# Changing a minibinder against a Sciscionella oxidoreductase

A tryptophan, with its broad ring and single hydrogen-bond donor, sits on a strand in the binding site of this target, a PPOX class F420-dependent oxidoreductase from Sciscionella. All structures and binding outcomes here come from computation, not measurement.

Target sequence: MTESVALPGELRELLATGPLVHLSTVNADGSPQVTVIWIGLDGEELVSGHMTRHRKVRNMERDPRVVLSFTAPRTPGVFLNEYASLRARARVEPSDRAWNLLDDLAKVYMGPDTEFPAPQGPGYIVRYSVERIGGVGPWVAH

Starting minibinder, 76 residues: QLDALFGRSIEELFSERNMERIEERFSPPLARFFRKYAKSPKARSPEDVLHNLVAVLDIFDFDEDEVLAFLAGRSQ

Here is the predicted structure of the unmutated complex.
Amino acid sequence: MTESVALPGELRELLATGPLVHLSTVNADGSPQVTVIWIGLDGEELVSGHMTRHRKVRNMERDPRVVLSFTAPRTPGVFLNEYASLRARARVEPSDRAWNLLDDLAKVYMGPDTEFPAPQGPGYIVRYSVERIGGVGPWVAH
Amino acid sequence: QLDALFGRSIEELFSERNMERIEERFSPPLARFFRKYAKSPKARSPEDVLHNLVAVLDIFDFDEDEVLAFLAGRSQ
Repeated sequence: MTESVALPGELRELLATGPLVHLSTVNADGSPQVTVIWIGLDGEELVSGHMTRHRKVRNMERDPRVVLSFTAPRTPGVFLNEYASLRARARVEPSDRAWNLLDDLAKVYMGPDTEFPAPQGPGYIVRYSVERIGGVGPWVAH
Repeated sequence: QLDALFGRSIEELFSERNMERIEERFSPPLARFFRKYAKSPKARSPEDVLHNLVAVLDIFDFDEDEVLAFLAGRSQ
């Protein structure tokens, strides 16, 4: 049974700006791993691309519980930046479209004239179904 | 938070010397990619730039600590 939630427009707008996302996954021994990733949006799911099956991908294959956290751009004169904290479930898929996703994201995060510098080839796409939206900002439900 | 690189300017991170070091240490395509990024309006702050560099190198499965030390000028 899927428990995903609709993504508010303000969160979609933030995601489109290319925020750097801290991804929390669960190691085999139950301890957390936190890494920085690029994130994309595909309908109501978040997506990330990976060229290899490194530890974060293996963690998500074993235990799909994740948290995705990212900040909004700093506003001059405001003490507290807004941020999102998303509880989600990951689904890892081997994909020959992973490079294409990363190339699309490179244009968002690094500029429209960039091309992702890895050789094209198969990799992994991770899809995130968001179950709860937290943090500080207009995307937090009352 | 990457204390060793905090406060550095984008010009320092993307200096010709650093791009040559990246090319030699890693690859020419990666150095070209970062040179293009340096000219992008998306290269807005040293913090965003540093985290994007870390994110990209992690995708290539490079050791994050080695990359951070390299960018700080303390590589082994």

The binder's fourth helix lies across that tryptophan, target Trp38. Its third helix meets target Met110, and the loop after its fourth helix reaches target His54 and Pro117. Each trial changes the current lead, the best binder so far, and is compared with it. Residues belong to the binder unless marked as the target's.

## Trial 1: p.Ala55Val and p.Ile59Asn

Q: What happens when the fourth helix trades alanine for valine and isoleucine for asparagine?

A: The design is predicted to bind far better and becomes the current lead. Ala55 touches only target Trp38, whereas Val55 also reaches target Val36 and Ile37. Asn59 retains isoleucine's contacts with target Leu102 and Phe116, while also touching target Met51 and hydrogen bonding to its backbone. Nearby, His51 gains a bond to the backbone of target Ile37, although Phe33 loses some packing. Fuller coverage of the strand and new backbone bonds plausibly help, but neither change can be credited alone.

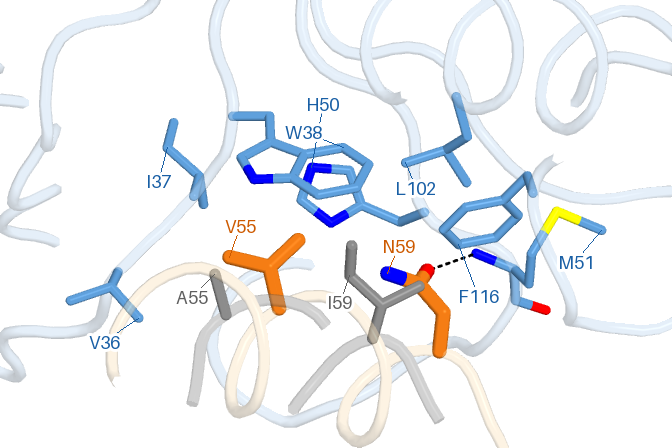
Changes p.Ala55Val and p.Ile59Asn, with old side chains gray, new ones orange, and target residues including Val36, Trp38 and Met51 blue. Dashes in these pictures mark polar contacts in a single prediction; some don't hold up in repeat predictions, and the text doesn't count them.

## Trial 2: p.Phe60Asn and p.Glu64Asn

Q: How do asparagines fare at loop position 60 and fifth-helix position 64?

A: This variant is predicted to bind worse and is set aside. Phe60 rests against target Pro117, Ala118 and Pro119. Asn60 bonds to the backbone of target Pro117 but packs only against target Ala118. Asn64 gives up glutamate's contact with target His54 and its salt bridge to target Lys56. Either change could be responsible.

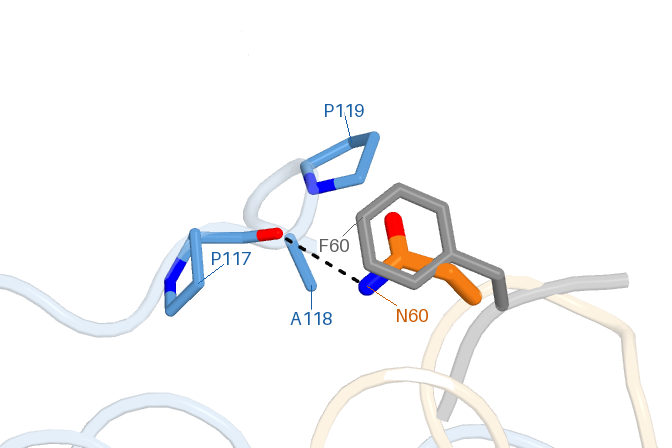
The p.Phe60Asn change beside target Pro117, Ala118 and Pro119.

## Trial 3: p.Asp58Ser, p.Asn59Trp and p.Glu64Gly

Q: What follows from shrinking two acidic residues and placing tryptophan at 59?

A: Predicted binding is far worse, so the current lead stands. Asp58 and Glu64 both form salt bridges with target Lys56, and neither serine nor glycine can. Trp59 touches the same target residues as asparagine but lacks the backbone bond to target Met51. Added bulk apparently cannot replace these polar links.

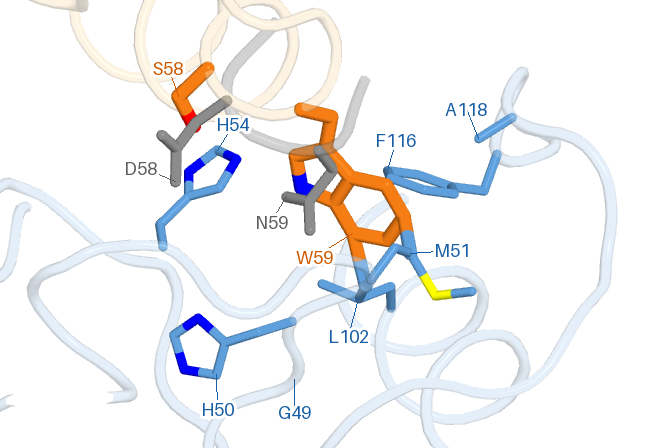
Changes p.Asn59Trp and p.Asp58Ser near target Met51, His54, Leu102 and Phe116.

## Trial 4: p.His51Tyr and p.Val55Ala

Q: What if the fourth helix takes tyrosine at 51 and regains alanine at 55?

A: The design is predicted to bind worse, and neither change is kept. Tyr51 still touches target Leu20 and Val36, but loses histidine's contact with target Val21 and its backbone bond to target Ile37. Ala55 reaches only target Trp38. Both changes loosen contact with the same strand, a likely cause.

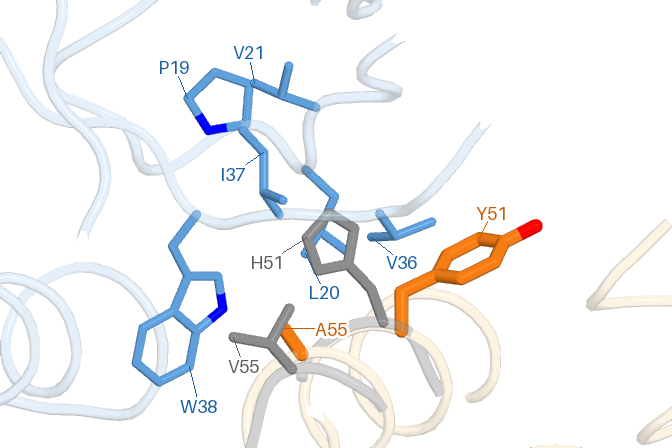
Changes p.His51Tyr and p.Val55Ala with target Leu20, Val21, Val36, Ile37 and Trp38.

## Trial 5: p.Asn59Lys and p.Phe60Ile

Q: How does the site respond to lysine and isoleucine where the fourth helix meets its loop?

A: The variant is predicted to bind far worse and is dropped. Lys59 exchanges the bond to target Met51 for bonds to target Gly49 and His50, but brings positive charge close to target Lys56. Repulsion may outweigh those new bonds. Ile60 meanwhile touches target Phe116 and Ala118, leaving both prolines that phenylalanine covers.

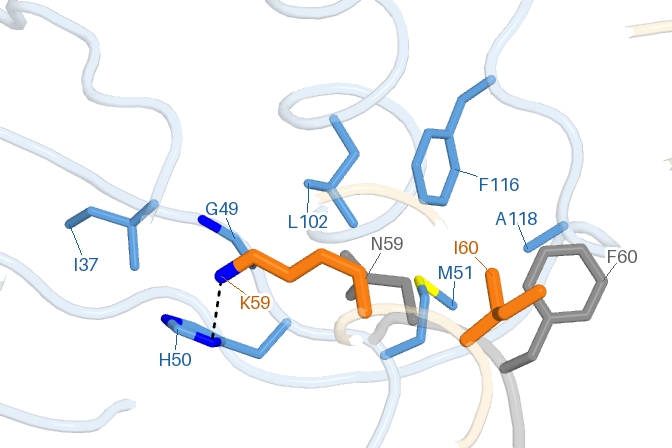
Changes p.Asn59Lys and p.Phe60Ile among target Gly49, His50, Leu102 and Phe116.

## Trial 6: p.Tyr37Gln, p.Val56Tyr and p.Phe62Ala

Q: What comes of removing two aromatic rings and adding one in the fourth helix?

A: Binding is predicted to be far worse, and the changes are discarded. In the current lead, third-helix Tyr37 touches target Met110, Val56 sits among target Trp38, Met110 and Pro117, and the loop backbone at Phe62 bonds to target His54. The variant cannot be placed reliably on the target, so crowding by Tyr56 is only a guess.

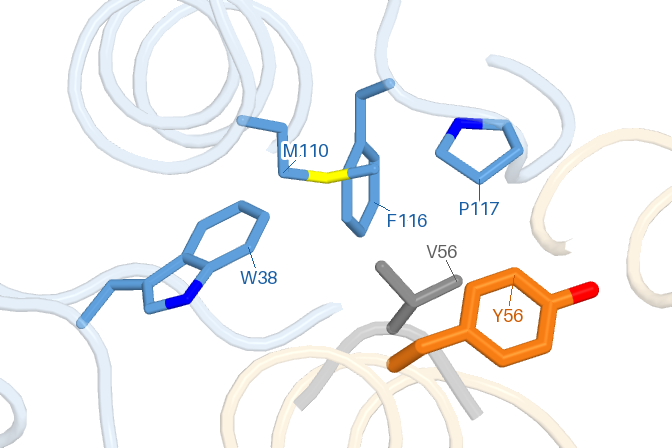
The p.Val56Tyr change with target Trp38, Met110, Phe116 and Pro117.

## Trial 7: p.Phe62Met and p.Glu64Gln

Q: What do methionine in the loop and glutamine in the fifth helix do?

A: The design is predicted to bind about as well, and the current lead stays. Met62 preserves the bond to target His54, which uses the binder's backbone. Gln64 loses the salt bridge but packs against target Thr35 and Val36, bonding to the latter's backbone, while Asp65 pairs with target Arg55. These gains may offset the loss.

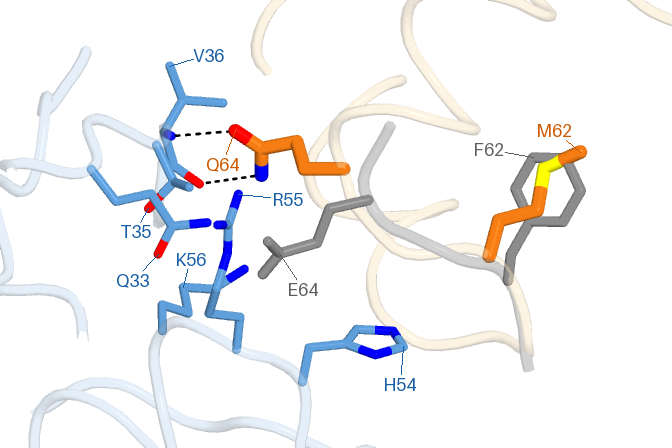
Changes p.Glu64Gln and p.Phe62Met near target Thr35, Val36, His54 and Lys56.

## Trial 8: p.Phe60Ala and p.Phe62Met

Q: What happens when both loop phenylalanines are replaced?

A: Predicted binding is about the same, and the changes are not adopted. Ala60 only grazes target Ala118, Met62 keeps its backbone bond, and Glu64 gains bonds to the backbone of target Arg55 and Lys56. Despite its packing against the target's prolines, the ring at 60 appears dispensable here, perhaps because those bonds compensate.

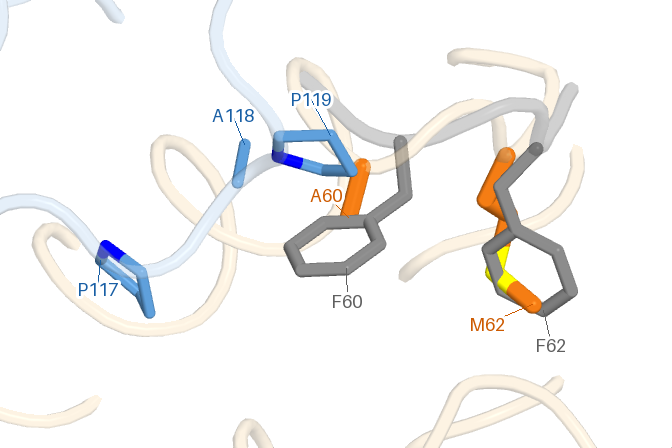
Changes p.Phe60Ala and p.Phe62Met with target Pro117, Ala118 and Pro119.

## Trial 9: p.Tyr37His and p.Ser40Arg

Q: How do histidine in the third helix and arginine in the following loop fare?

A: This design is predicted to bind worse and is left behind. His37 keeps the contact with target Met110 and adds target Thr114, but Arg40 loses serine's bond to the backbone of target Met110. Arg44 gains contacts with target Thr17 and Pro19, while His51 lets go of target Val21 and Ile37. The cost may therefore lie partly away from the changed positions.

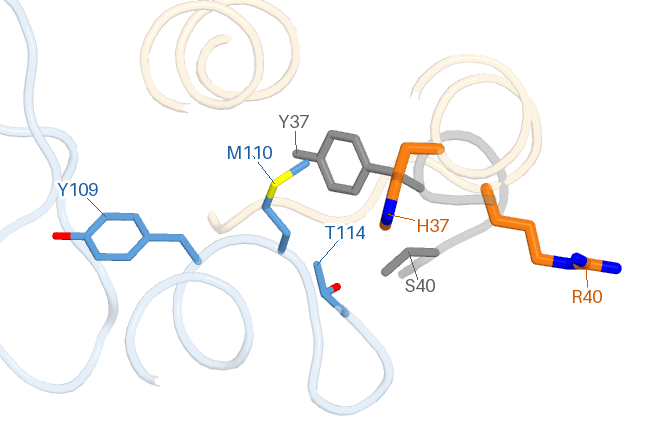
Changes p.Tyr37His and p.Ser40Arg beside target Tyr109, Met110 and Thr114.

## Trial 10: p.Phe60Asn and p.Glu64Ser

Q: What if asparagine at 60 is paired with serine at 64?

A: The pair is predicted to make binding worse and is not kept. Asn60 again trades proline packing for a backbone bond to target Pro117. Ser64 makes no lasting contact, forfeiting target His54 and Lys56. Since alanine is tolerated at 60, suspicion leans toward position 64, though asparagine may carry its own cost.

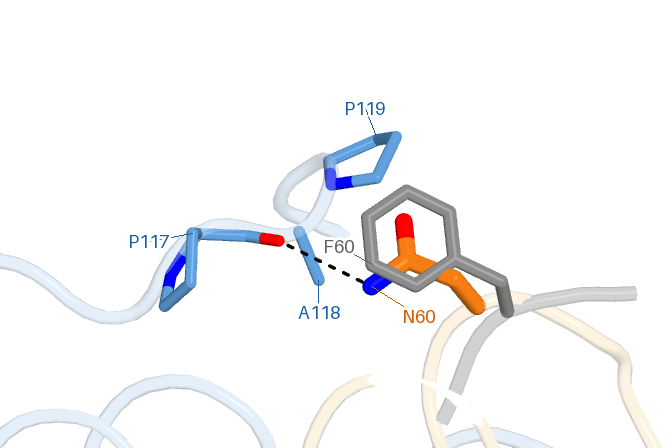
The p.Phe60Asn change against target Pro117, Ala118 and Pro119.

## Trial 11: p.Asp48Lys, p.Phe60Pro and p.Phe62Ser

Q: What results from a charge reversal in the fourth helix, with proline and serine in the loop?

A: The variant is predicted to bind far worse and is discarded. Beforehand, Asp48 touches target Leu20, Phe60 covers target Pro117 through Pro119, and Phe62 bonds to target His54. Afterward, no dependable arrangement of the complex emerges. Proline might distort the loop, but there are no contacts to confirm this.

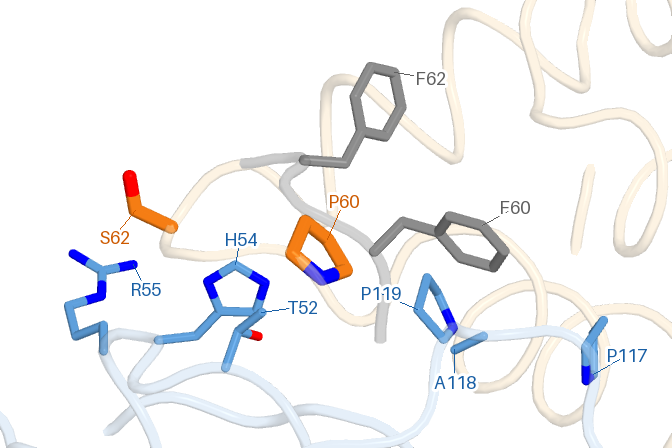
Changes p.Phe60Pro and p.Phe62Ser, with the variant superimposed on the earlier design's pose, near target His54 and Pro117.

## Trial 12: p.Pro29Lys, p.Glu47Lys and p.Asp63Pro

Q: What results from lysines in the third and fourth helices, with proline at loop position 63?

A: The design is predicted to bind better, and all three changes enter the current lead. Position 29 has no lasting contact before or after, Lys47 touches target Leu20 as glutamate does, and Pro63 loses a faint touch on target His54. Glu64 gains a backbone bond to target Arg55. Proline may steady the loop beside it, but the contacts do not clearly explain the gain.

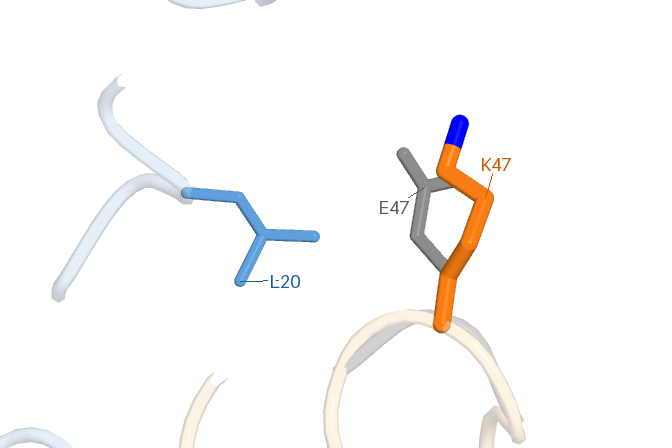
The p.Glu47Lys change beside target Leu20.

## Trial 13: p.Leu2Phe and p.Glu64Asn

Q: How does phenylalanine in the first helix combine with asparagine at 64?

A: Predicted binding is far worse, leaving the current lead in place. Neither residue at position 2 engages the target. Glu64 contacts target Gln33, His54, Arg55 and Lys56, and the shorter, neutral Asn64 holds none of them. That loss is the likelier cause, although an indirect effect of Phe2 remains possible.

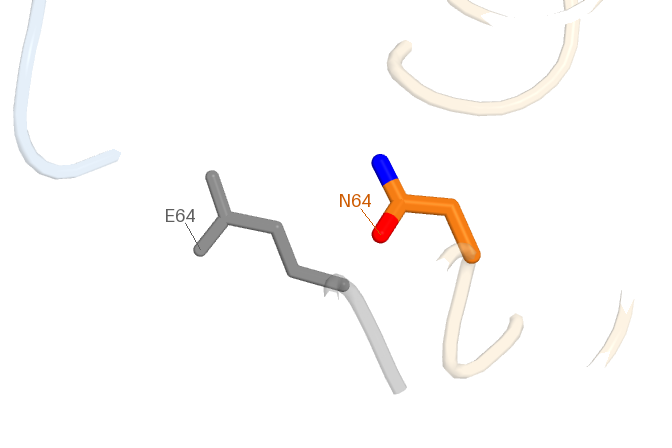
The p.Glu64Asn change, with the old binder superimposed on the new pose and no target residue near enough to draw.

## Trial 14: p.Ser45Asn, p.Asp61Gly and p.Glu64Asn

Q: What if asparagine at 64 comes with two loop changes instead?

A: The variant is predicted to bind worse and is set aside. Position 45 makes no lasting contact, and position 61 only brushes the target, before and after. Asn64 replaces glutamate's polar network with glancing contacts at target Thr35 and Val36. This probably matters most, though glycine could also loosen the loop.

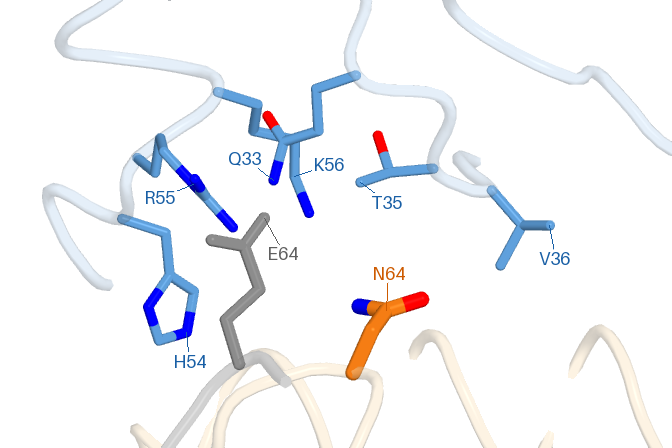
The p.Glu64Asn change near target Gln33, Thr35, His54, Arg55 and Lys56.

## Trial 15: p.Val55Ala and p.Asp58Leu

Q: How does the fourth helix fare with alanine at 55 and leucine at 58?

A: Binding is predicted to be worse, so neither change stays. Ala55 again loses target Val36 and Ile37. Leu58 preserves the backbone bonds to target Thr52 and His54 but cannot pair with target Lys56, and Glu64 loses its salt bridge too. Thinner packing and lost charge pairing may both contribute.

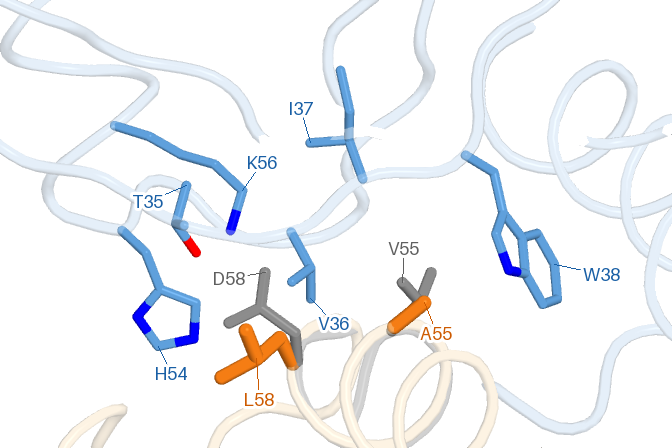
Changes p.Asp58Leu and p.Val55Ala with target Val36, Trp38, His54 and Lys56.

## Trial 16: p.Asp58Asn and p.Glu64Asn

Q: What happens when both acids become asparagine?

A: The design is predicted to bind worse and is dropped. Asn58 keeps its backbone bonds, Asn64 disengages, and both salt bridges to target Lys56 disappear. A new bridge between Lys29 and target Glu115 apparently does not make up for them.

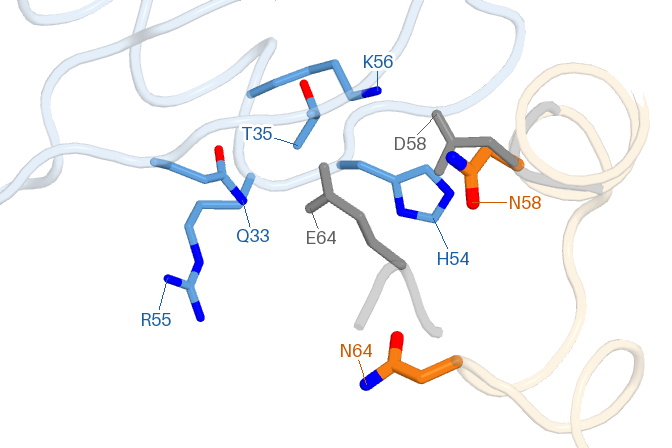
Changes p.Asp58Asn and p.Glu64Asn near target Gln33, His54, Arg55 and Lys56.

## Trial 17: p.Leu30Val, p.Phe60Asn and p.Asp61Gly

Q: What follows from valine in the third helix, with asparagine and glycine in the loop?

A: This combination is predicted to bind worse, and the current lead remains. Leu30 and Phe60 both pack against target Pro117, whereas Val30 scarcely reaches it and Asn60 bonds to its backbone instead. Gly61, like aspartate, makes only faint contact. Withdrawing both hydrophobic partners from that proline may cost more than withdrawing one.

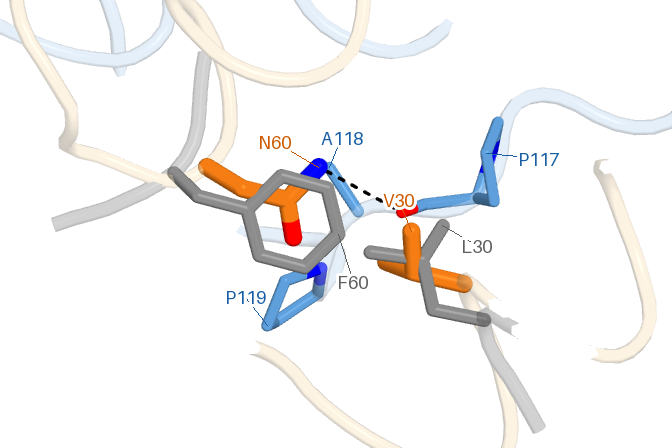
Changes p.Phe60Asn and p.Leu30Val around target Pro117, Ala118 and Pro119.

## Trial 18: p.Asn52His and p.Glu64Asn

Q: How does histidine in the fourth helix combine with asparagine at 64?

A: The variant is predicted to bind far worse and is not kept. His52 retains the hydrogen bond to target Trp38 and adds packing against target Leu20 and Tyr109, but loses asparagine's bond to the latter's backbone. Asp48 and His51 each lose some packing, suggesting that the ring disturbs its neighbours. Asn64 again loses glutamate's network, so histidine cannot be blamed alone.

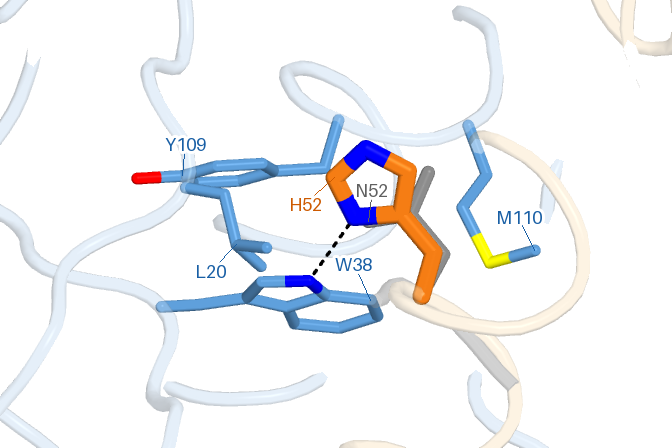
The p.Asn52His change among target Leu20, Trp38, Tyr109 and Met110.

## Trial 19: p.Lys47Asn and p.Asn59Phe

Q: What do asparagine and phenylalanine do at opposite ends of the fourth helix?

A: Predicted binding is far worse, and both are discarded. Asn47 loses the contact with target Leu20. Phe59 still touches target Leu102 and Phe116 but neither packs against nor bonds to target Met51. As with isoleucine, tryptophan and lysine here, the missing backbone bond is a plausible cost.

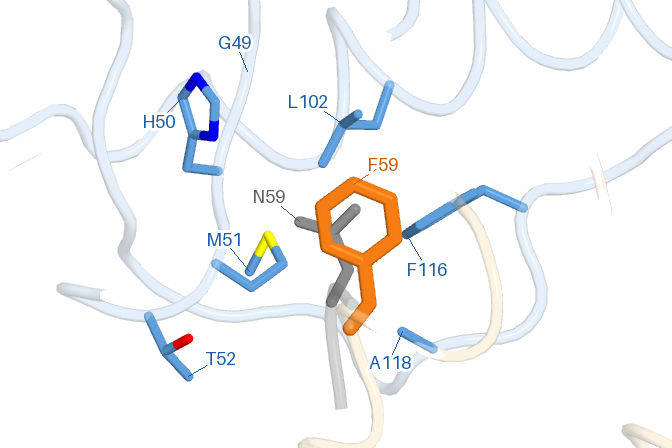
The p.Asn59Phe change near target Met51, Leu102 and Phe116.

## The resulting design and what the target favors

The best design comes from trial 12 and is predicted to bind far better than the start, with a confidently modelled interface. It carries p.Pro29Lys, p.Glu47Lys, p.Ala55Val, p.Ile59Asn and p.Asp63Pro.

Final sequence: QLDALFGRSIEELFSERNMERIEERFSPKLARFFRKYAKSPKARSPKDVLHNLVVVLDNFDFPEDEVLAFLAGRSQ

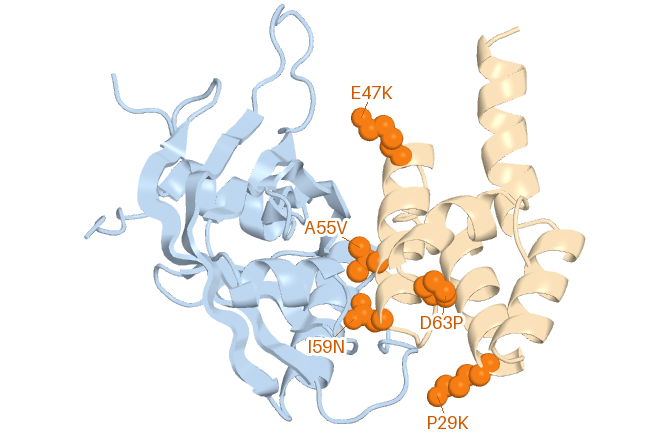
The final complex, with the target pale blue, the binder pale orange and side chains that differ from the start as orange spheres.

Every trial combines changes, so preferences at single positions are inferences. The predictions favor an interface carried by the fourth helix, with compact hydrophobic side chains, Val55 and Val56, against target Trp38. Around them, His51, Asn52 and Asn59 supply hydrogen bonds to the backbone of target Ile37, Tyr109 and Met51, respectively.

They also favor Asp58 facing target Lys56 and a long polar side chain at 64, either glutamate or, with different contacts, glutamine. Leu30, Phe33 and Tyr37 provide hydrophobic cover across target Met110 and Pro117. The loop tolerates alanine at 60 together with methionine at 62.

The predictions argue against bulky or positive residues at 59, larger rings at 51, rings at 52 or 56, alanine at 55, asparagine or proline at 60, loss of the acid at 58, and short side chains at 64.